Refining a nanobody against a CHRD domain protein

We started from a nanobody of 115 residues, modelled with its CDR2 and CDR3 loops and part of its framework resting on strands and loops of the target, a CHRD domain-containing protein from an unclassified Novosphingobium. Every structure and binding outcome here came from computer prediction, and none was measured.

The target: MRKIIPTLAAAAFVLIAPHAQAKPVTLTAALTGPAETGGGDADGTGGFKAEADDETGDFCFTLWAENTTKPTMAHVHEGAAGADGKPVATLEVTGKDSDSCIAMEPELVKKIIAAPQDYYVNVHTVDFPKGAVRGQLEVK

The starting design: QVQLQESGGGLVQAGGSLRLSCAASGSSVRLYDMTWYRQAPGKQREWVATMFPNGVSDYASSVEGRFTLSRDNAKNTVYLQMNSLKPEDTAVYYCNLLRGVVQYWGQGTQVTVSS

Predicted starting complex, target first:
Amino acid sequence: MRKIIPTLAAAAFVLIAPHAQAKPVTLTAALTGPAETGGGDADGTGGFKAEADDETGDFCFTLWAENTTKPTMAHVHEGAAGADGKPVATLEVTGKDSDSCIAMEPELVKKIIAAPQDYYVNVHTVDFPKGAVRGQLEVK
Amino acid sequence: QVQLQESGGGLVQAGGSLRLSCAASGSSVRLYDMTWYRQAPGKQREWVATMFPNGVSDYASSVEGRFTLSRDNAKNTVYLQMNSLKPEDTAVYYCNLLRGVVQYWGQGTQVTVSS
């Protein structure tokens, strides 16, 4: 009589204690036409909401515009209210019901979180090529 | 693989003009934000102007009305026309290409404006 001994390969699960993960910071902006320094779409509005992780640089967001023509491009800029400033990221205009994720430099995310009012989001259209709607960032 | 080469810097008297060029390879200038920065000795790098893919430009307030961006897509080159130059425009000028969140830099070209 041959006994067949099944060899069970025991997978050793290494129990890694969960590290306390940094909670992503919520950034918002309310976009309006009058916020554009050179004049925007007077009845244009929009919104921006992002979850930003300053340890990984993960930046997941929703960006939309209303009462504008079709968006052509969008950015995060460094600039205080009433000033134009450098673009620091190109954004997709996702619409209200979709999101997009980009990987920023973690140091940039830290700067934005530390002083959100020095950064803005804007959306461009064919009719307003310098910008249709703009809003400064806020930590929520 | 993206390379930016600035040229056209030099010495000019106050009130004079220069045209800087930024020739790109490995990426098309028409598809991305093209930015000029400048850095004077002992100062932080300063934004000067950006041209967007749609051909529209933004300028820092210190140069608006005096500096003009243009682009030649066939030569894959962006130009900075600098008029009414002042001694405070003296700096190394850097070209920058923003692809999403990734920045590419040229090596810079020196502009010196004598009084």

Numbering runs sequentially along each chain, with no antibody scheme. In CDR2, the binder's F52 lay against the target's M73, H75, H77 and H124, while N54, V56 and S57 reached the loop holding P129 and K130. In CDR3, L98 covered target residues P87 to A89, with G100 and V101 alongside. The binder's D33 hydrogen-bonded to the target's H75, and its Y37, W47 and T50 lined the target stretch from D84 to P87.

In the first trial, N54D+V56Y was predicted to strongly disfavor binding. The binder's N54 had touched the target's M73 and hydrogen-bonded to the backbone of P129, while V56 had rested on P129 and K130. The variant found no reliable pose. Aspartate lacks asparagine's side-chain hydrogen-bond donor, and tyrosine is much bulkier than valine, so either could have been responsible. The starting design remained the running best.

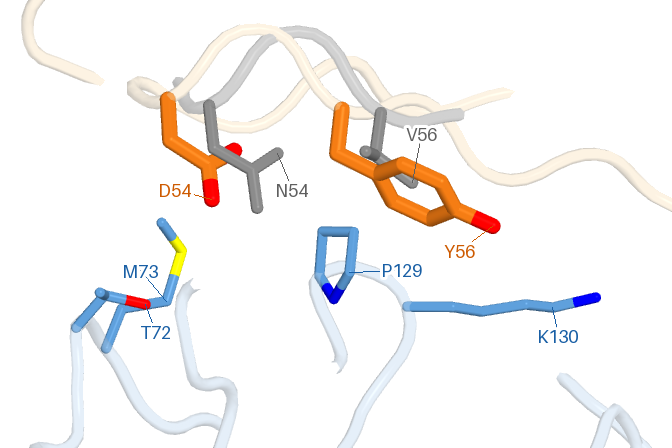
N54D+V56Y near the target's T72, M73, P129 and K130, with old side chains in gray, new ones in orange and target residues in blue. In every panel, a dashed line is a polar contact in that particular model; a bond that most other predictions lack is treated as absent in the text.

Next, R30S was compared with the running best, and its predicted binding was judged far better. Neither arginine nor serine at this CDR1 position made lasting contact with the target, so the contacts left the gain unexplained. R30S was carried forward.

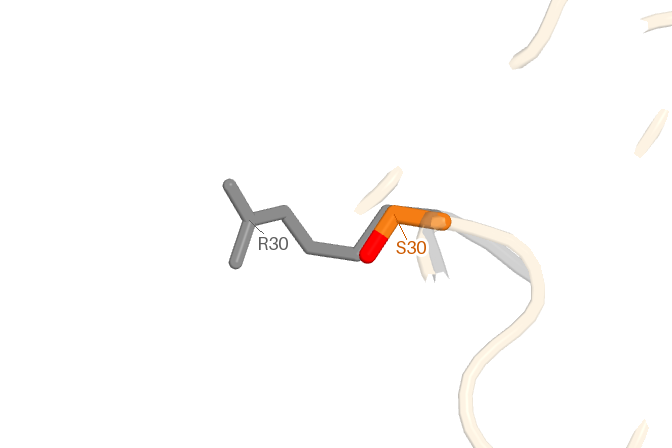
R30S, with no target residue near enough to be drawn.

The third trial, N54F+S57E, came out as sharply affinity-lowering in the model. The parent had hydrogen-bonded to the target's P129 through N54, and to K130 through the backbone of S57, but the variant could not be placed with confidence. Phenylalanine's side chain cannot replace asparagine's hydrogen bond, and glutamate added a charge, though we could not separate the two effects.

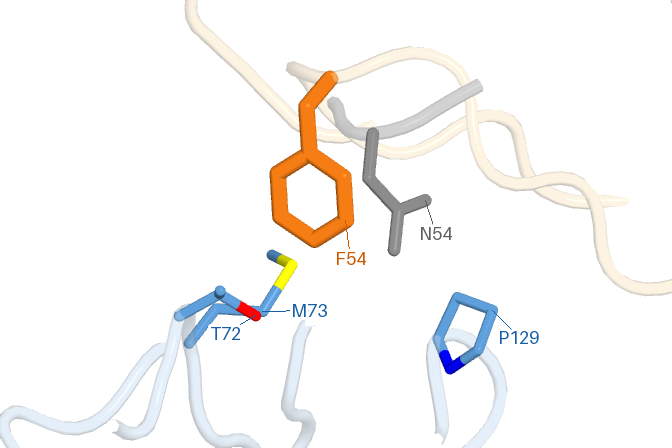
N54F beside the target's T72, M73 and P129.

According to the prediction, P53T made the binder much worse at holding the target. In the running best, this CDR2 proline sat against the target's M73, which threonine only grazed. The binder's D33 also lost the target's P87, and V101 lost a contact with I102. Proline restricts the backbone, so it may have held the loop in a shape that seated the wider interface.

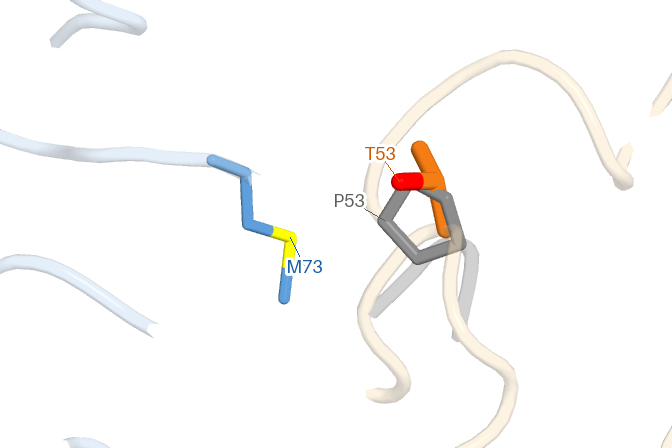
P53T next to the target's M73.

The S57I mutation compromised predicted affinity. The backbone hydrogen bond to the target's K130 survived, but the binder's F52 left the target's H124 and picked up P87. The branched side chain earned no contact of its own and may have nudged CDR2 out of place.

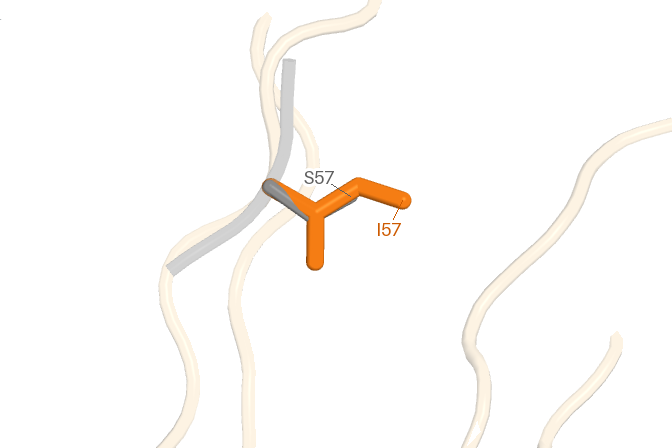
S57I, with no target residue within drawing range.

We then set D58Y against the running best, and its computed binding was far inferior. The binder's D58 had sat near the like-charged D84 of the target, but had also formed a salt bridge with K130. Tyrosine gave that up, leaned on H77, D84 and K130, and hydrogen-bonded to the K130 backbone. Elsewhere, F52 gained the target's P87, but D33 lost its packing on H75, S57 its bond to K130, and L98 its contact with A89. The ring apparently made room for itself at the expense of established contacts.

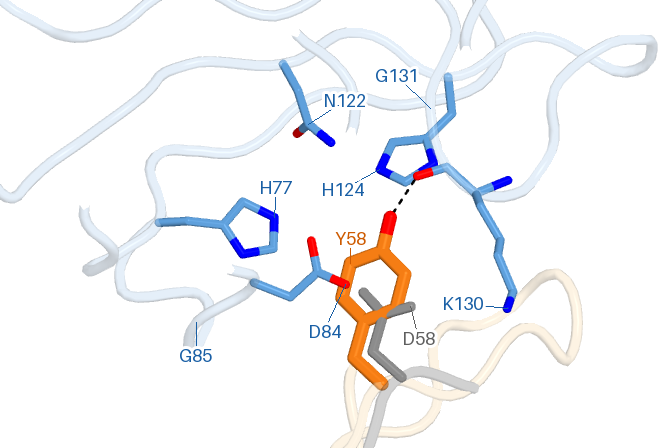
D58Y among target residues including H77, D84, H124 and K130.

In the seventh trial, F52K in CDR2 heavily disfavored binding in the model. The phenylalanine had nestled among the target's M73, H75, H77 and H124, and with lysine no convincing complex emerged. A flexible, charged chain was probably a poor substitute for a flat ring among three histidines and a methionine.

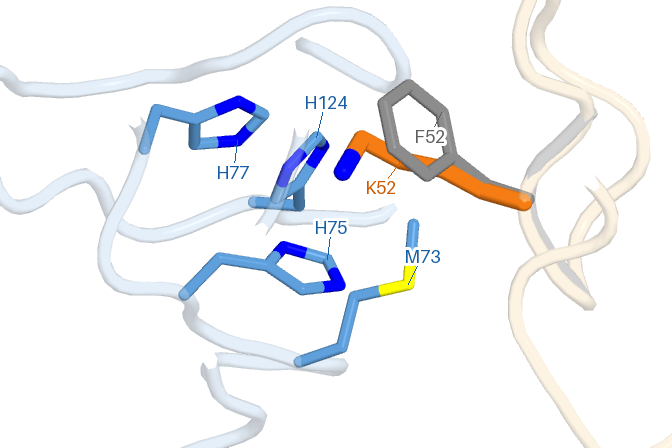
F52K, laid onto the earlier design's pose, with the target's M73, H75, H77 and H124.

The G100Q variant was judged better than the running best in predicted binding. Glycine at this CDR3 position had made a backbone-to-backbone hydrogen bond with the target's T90. Glutamine kept it and also reached the target's I102, an added contact that plausibly explained the gain. G100Q joined R30S in the running best.

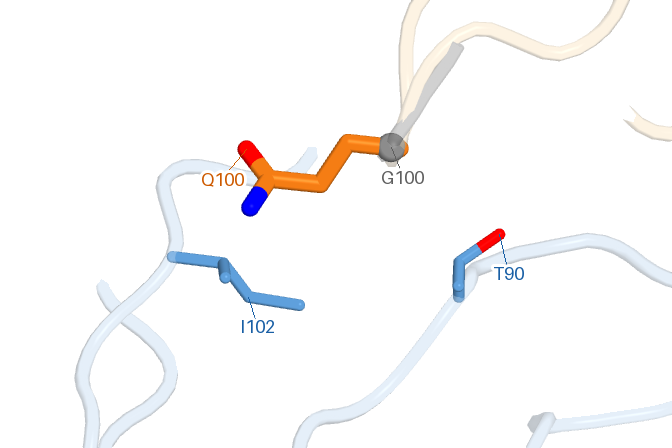
G100Q with the target's T90 and I102.

At the same position, Q100L was classed by the prediction as strongly affinity-lowering. The backbone bond to the target's T90 persisted, but leucine settled on T90 itself and no longer touched I102. Simply having a side chain was not enough, it seemed, and glutamine's longer reach or polar tip may have mattered.

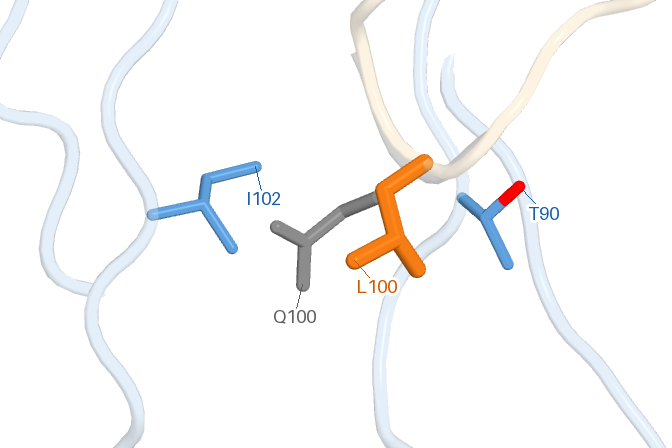
Q100L with the target's T90 and I102.

V56L+L98M was predicted to leave the binder far worse at holding the target. The binder's V56 had touched the target's P129 and K130, and L98 had covered P87, V88 and A89. The variant had no dependable pose. Both replacements were hydrophobic but longer, which suggested that shape mattered at one site or both.

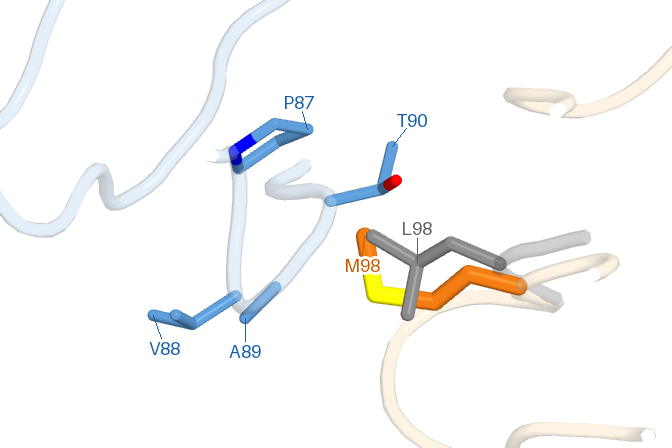
L98M over the target's P87, V88, A89 and T90.

The S57A mutation left predicted affinity about the same, and we kept serine. Alanine preserved the backbone hydrogen bond to the target's K130. The hydroxyl therefore looked dispensable, and, given the isoleucine result, small size seemed to be what counted.

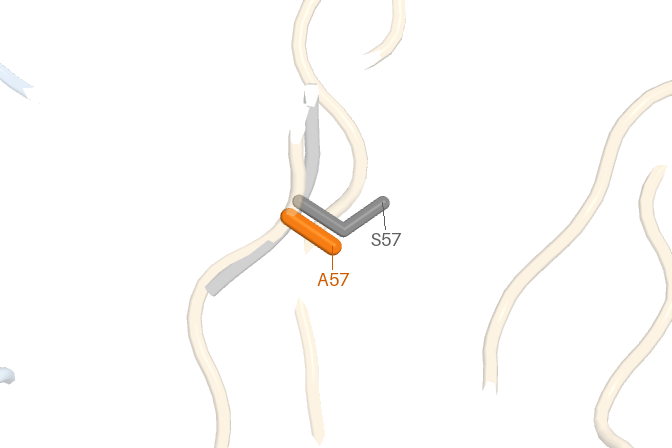
S57A, with no target residue close enough to appear.

In the twelfth trial, L98F met the running best, and its modelled binding proved far inferior. Leucine had fitted against the target's P87, V88 and A89, whereas phenylalanine yielded no trustworthy placement. A broad, rigid ring may not have fitted against this strand.

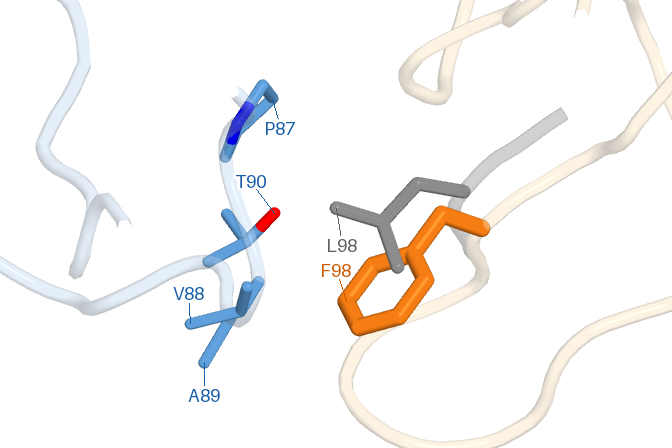
L98F facing the target's P87, V88, A89 and T90.

Together, D58E+R99A favored binding in the prediction. The binder's E58 stayed near the target's D84, as aspartate had, and position 99 in CDR3 had no persistent contact before or after. S57 even lost its backbone bond to the target's K130. The contacts did not explain the gain, and neither mutation could be credited alone. Both entered the running best.

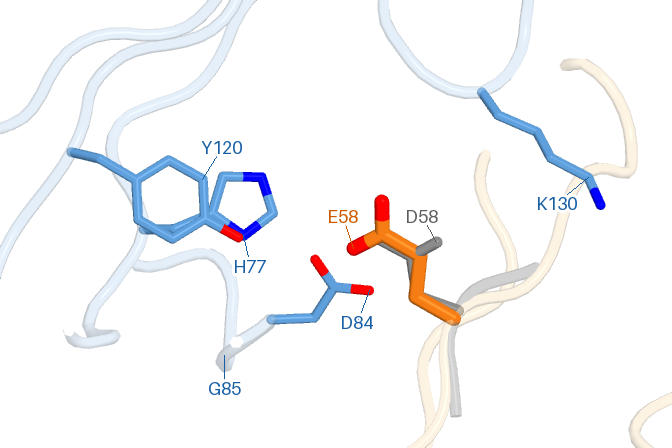
D58E with the target's H77, D84, G85, Y120 and K130.

On this new background, L98F was judged far worse in predicted binding. Leucine had still covered the target's P87 to A89, and phenylalanine again left the pose uncertain. Removing the neighboring arginine had evidently not made the ring acceptable.

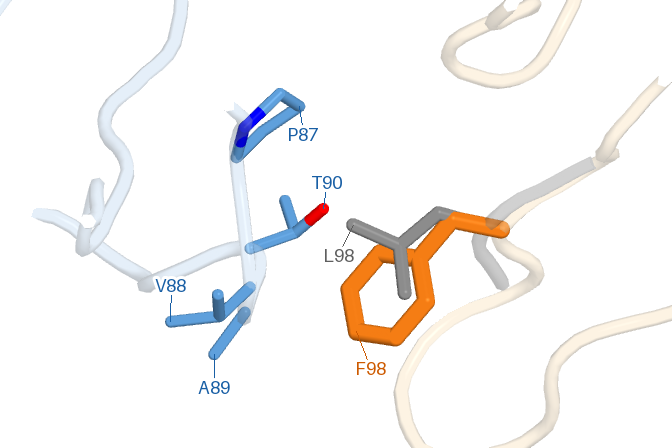
L98F, laid onto the earlier design's pose, with the target's P87, V88, A89 and T90.

N54Y+V101S was computed to be affinity-lowering. The binder's Y54 kept asparagine's contact with the target's M73 and its bond to the P129 backbone, and added packing on P129 and H124 and a hydrogen bond to H124. V101 had touched the target's I102 and M104; serine kept M104 and bonded to the A103 backbone, but lost I102. Meanwhile the binder's P53 gained M73, and F52 lost M73 and H77. Tyrosine may have displaced F52, or serine may have given up useful hydrophobic contact. We kept neither.

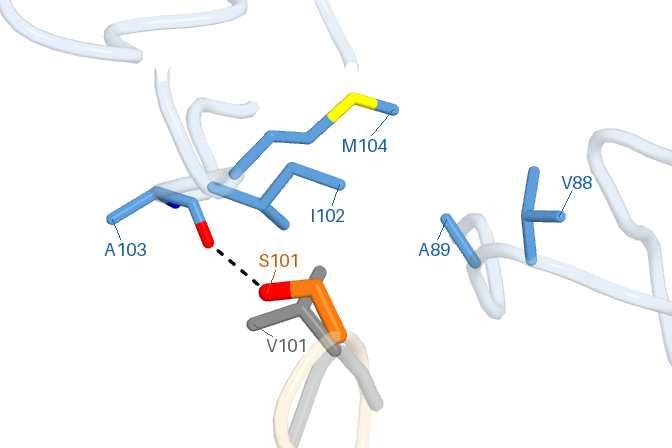
V101S beside the target's V88, A89, I102, A103 and M104.

The best design overall was therefore R30S+D58E+R99A+G100Q. It had a confidently modelled interface and was predicted to bind far better than the start.

The final design: QVQLQESGGGLVQAGGSLRLSCAASGSSVSLYDMTWYRQAPGKQREWVATMFPNGVSEYASSVEGRFTLSRDNAKNTVYLQMNSLKPEDTAVYYCNLLAQVVQYWGQGTQVTVSS

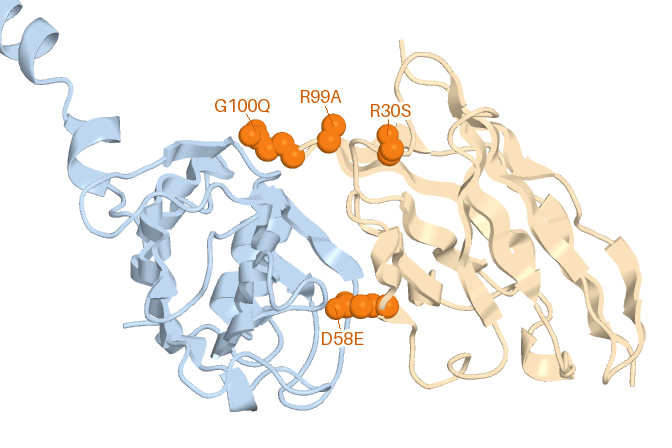
The final complex, with the target in pale blue, the binder in pale orange and side chains that differ from the start as orange spheres.

So what did this target want? The predictions favored phenylalanine at binder position 52, among the target's methionine and histidines, with proline at 53, and leucine at 98 over the target's P87 to A89. They favored glutamine at 100, bonding through its backbone to the target's T90 while reaching I102, a small residue at 57, and an acidic one at 58. The binder's N54, V56 and V101 were best left alone, though they were only changed in pairs, and its D33, Y37, W47 and T50 contributed contacts but went untested.

Away from direct contact, the predictions preferred serine to arginine at 30, and alanine at 99 when paired with E58. They argued against lysine at 52, threonine at 53, isoleucine at 57, aromatic rings at 58 or 98, and leucine at 100, and more broadly against buying new contacts at the cost of existing ones.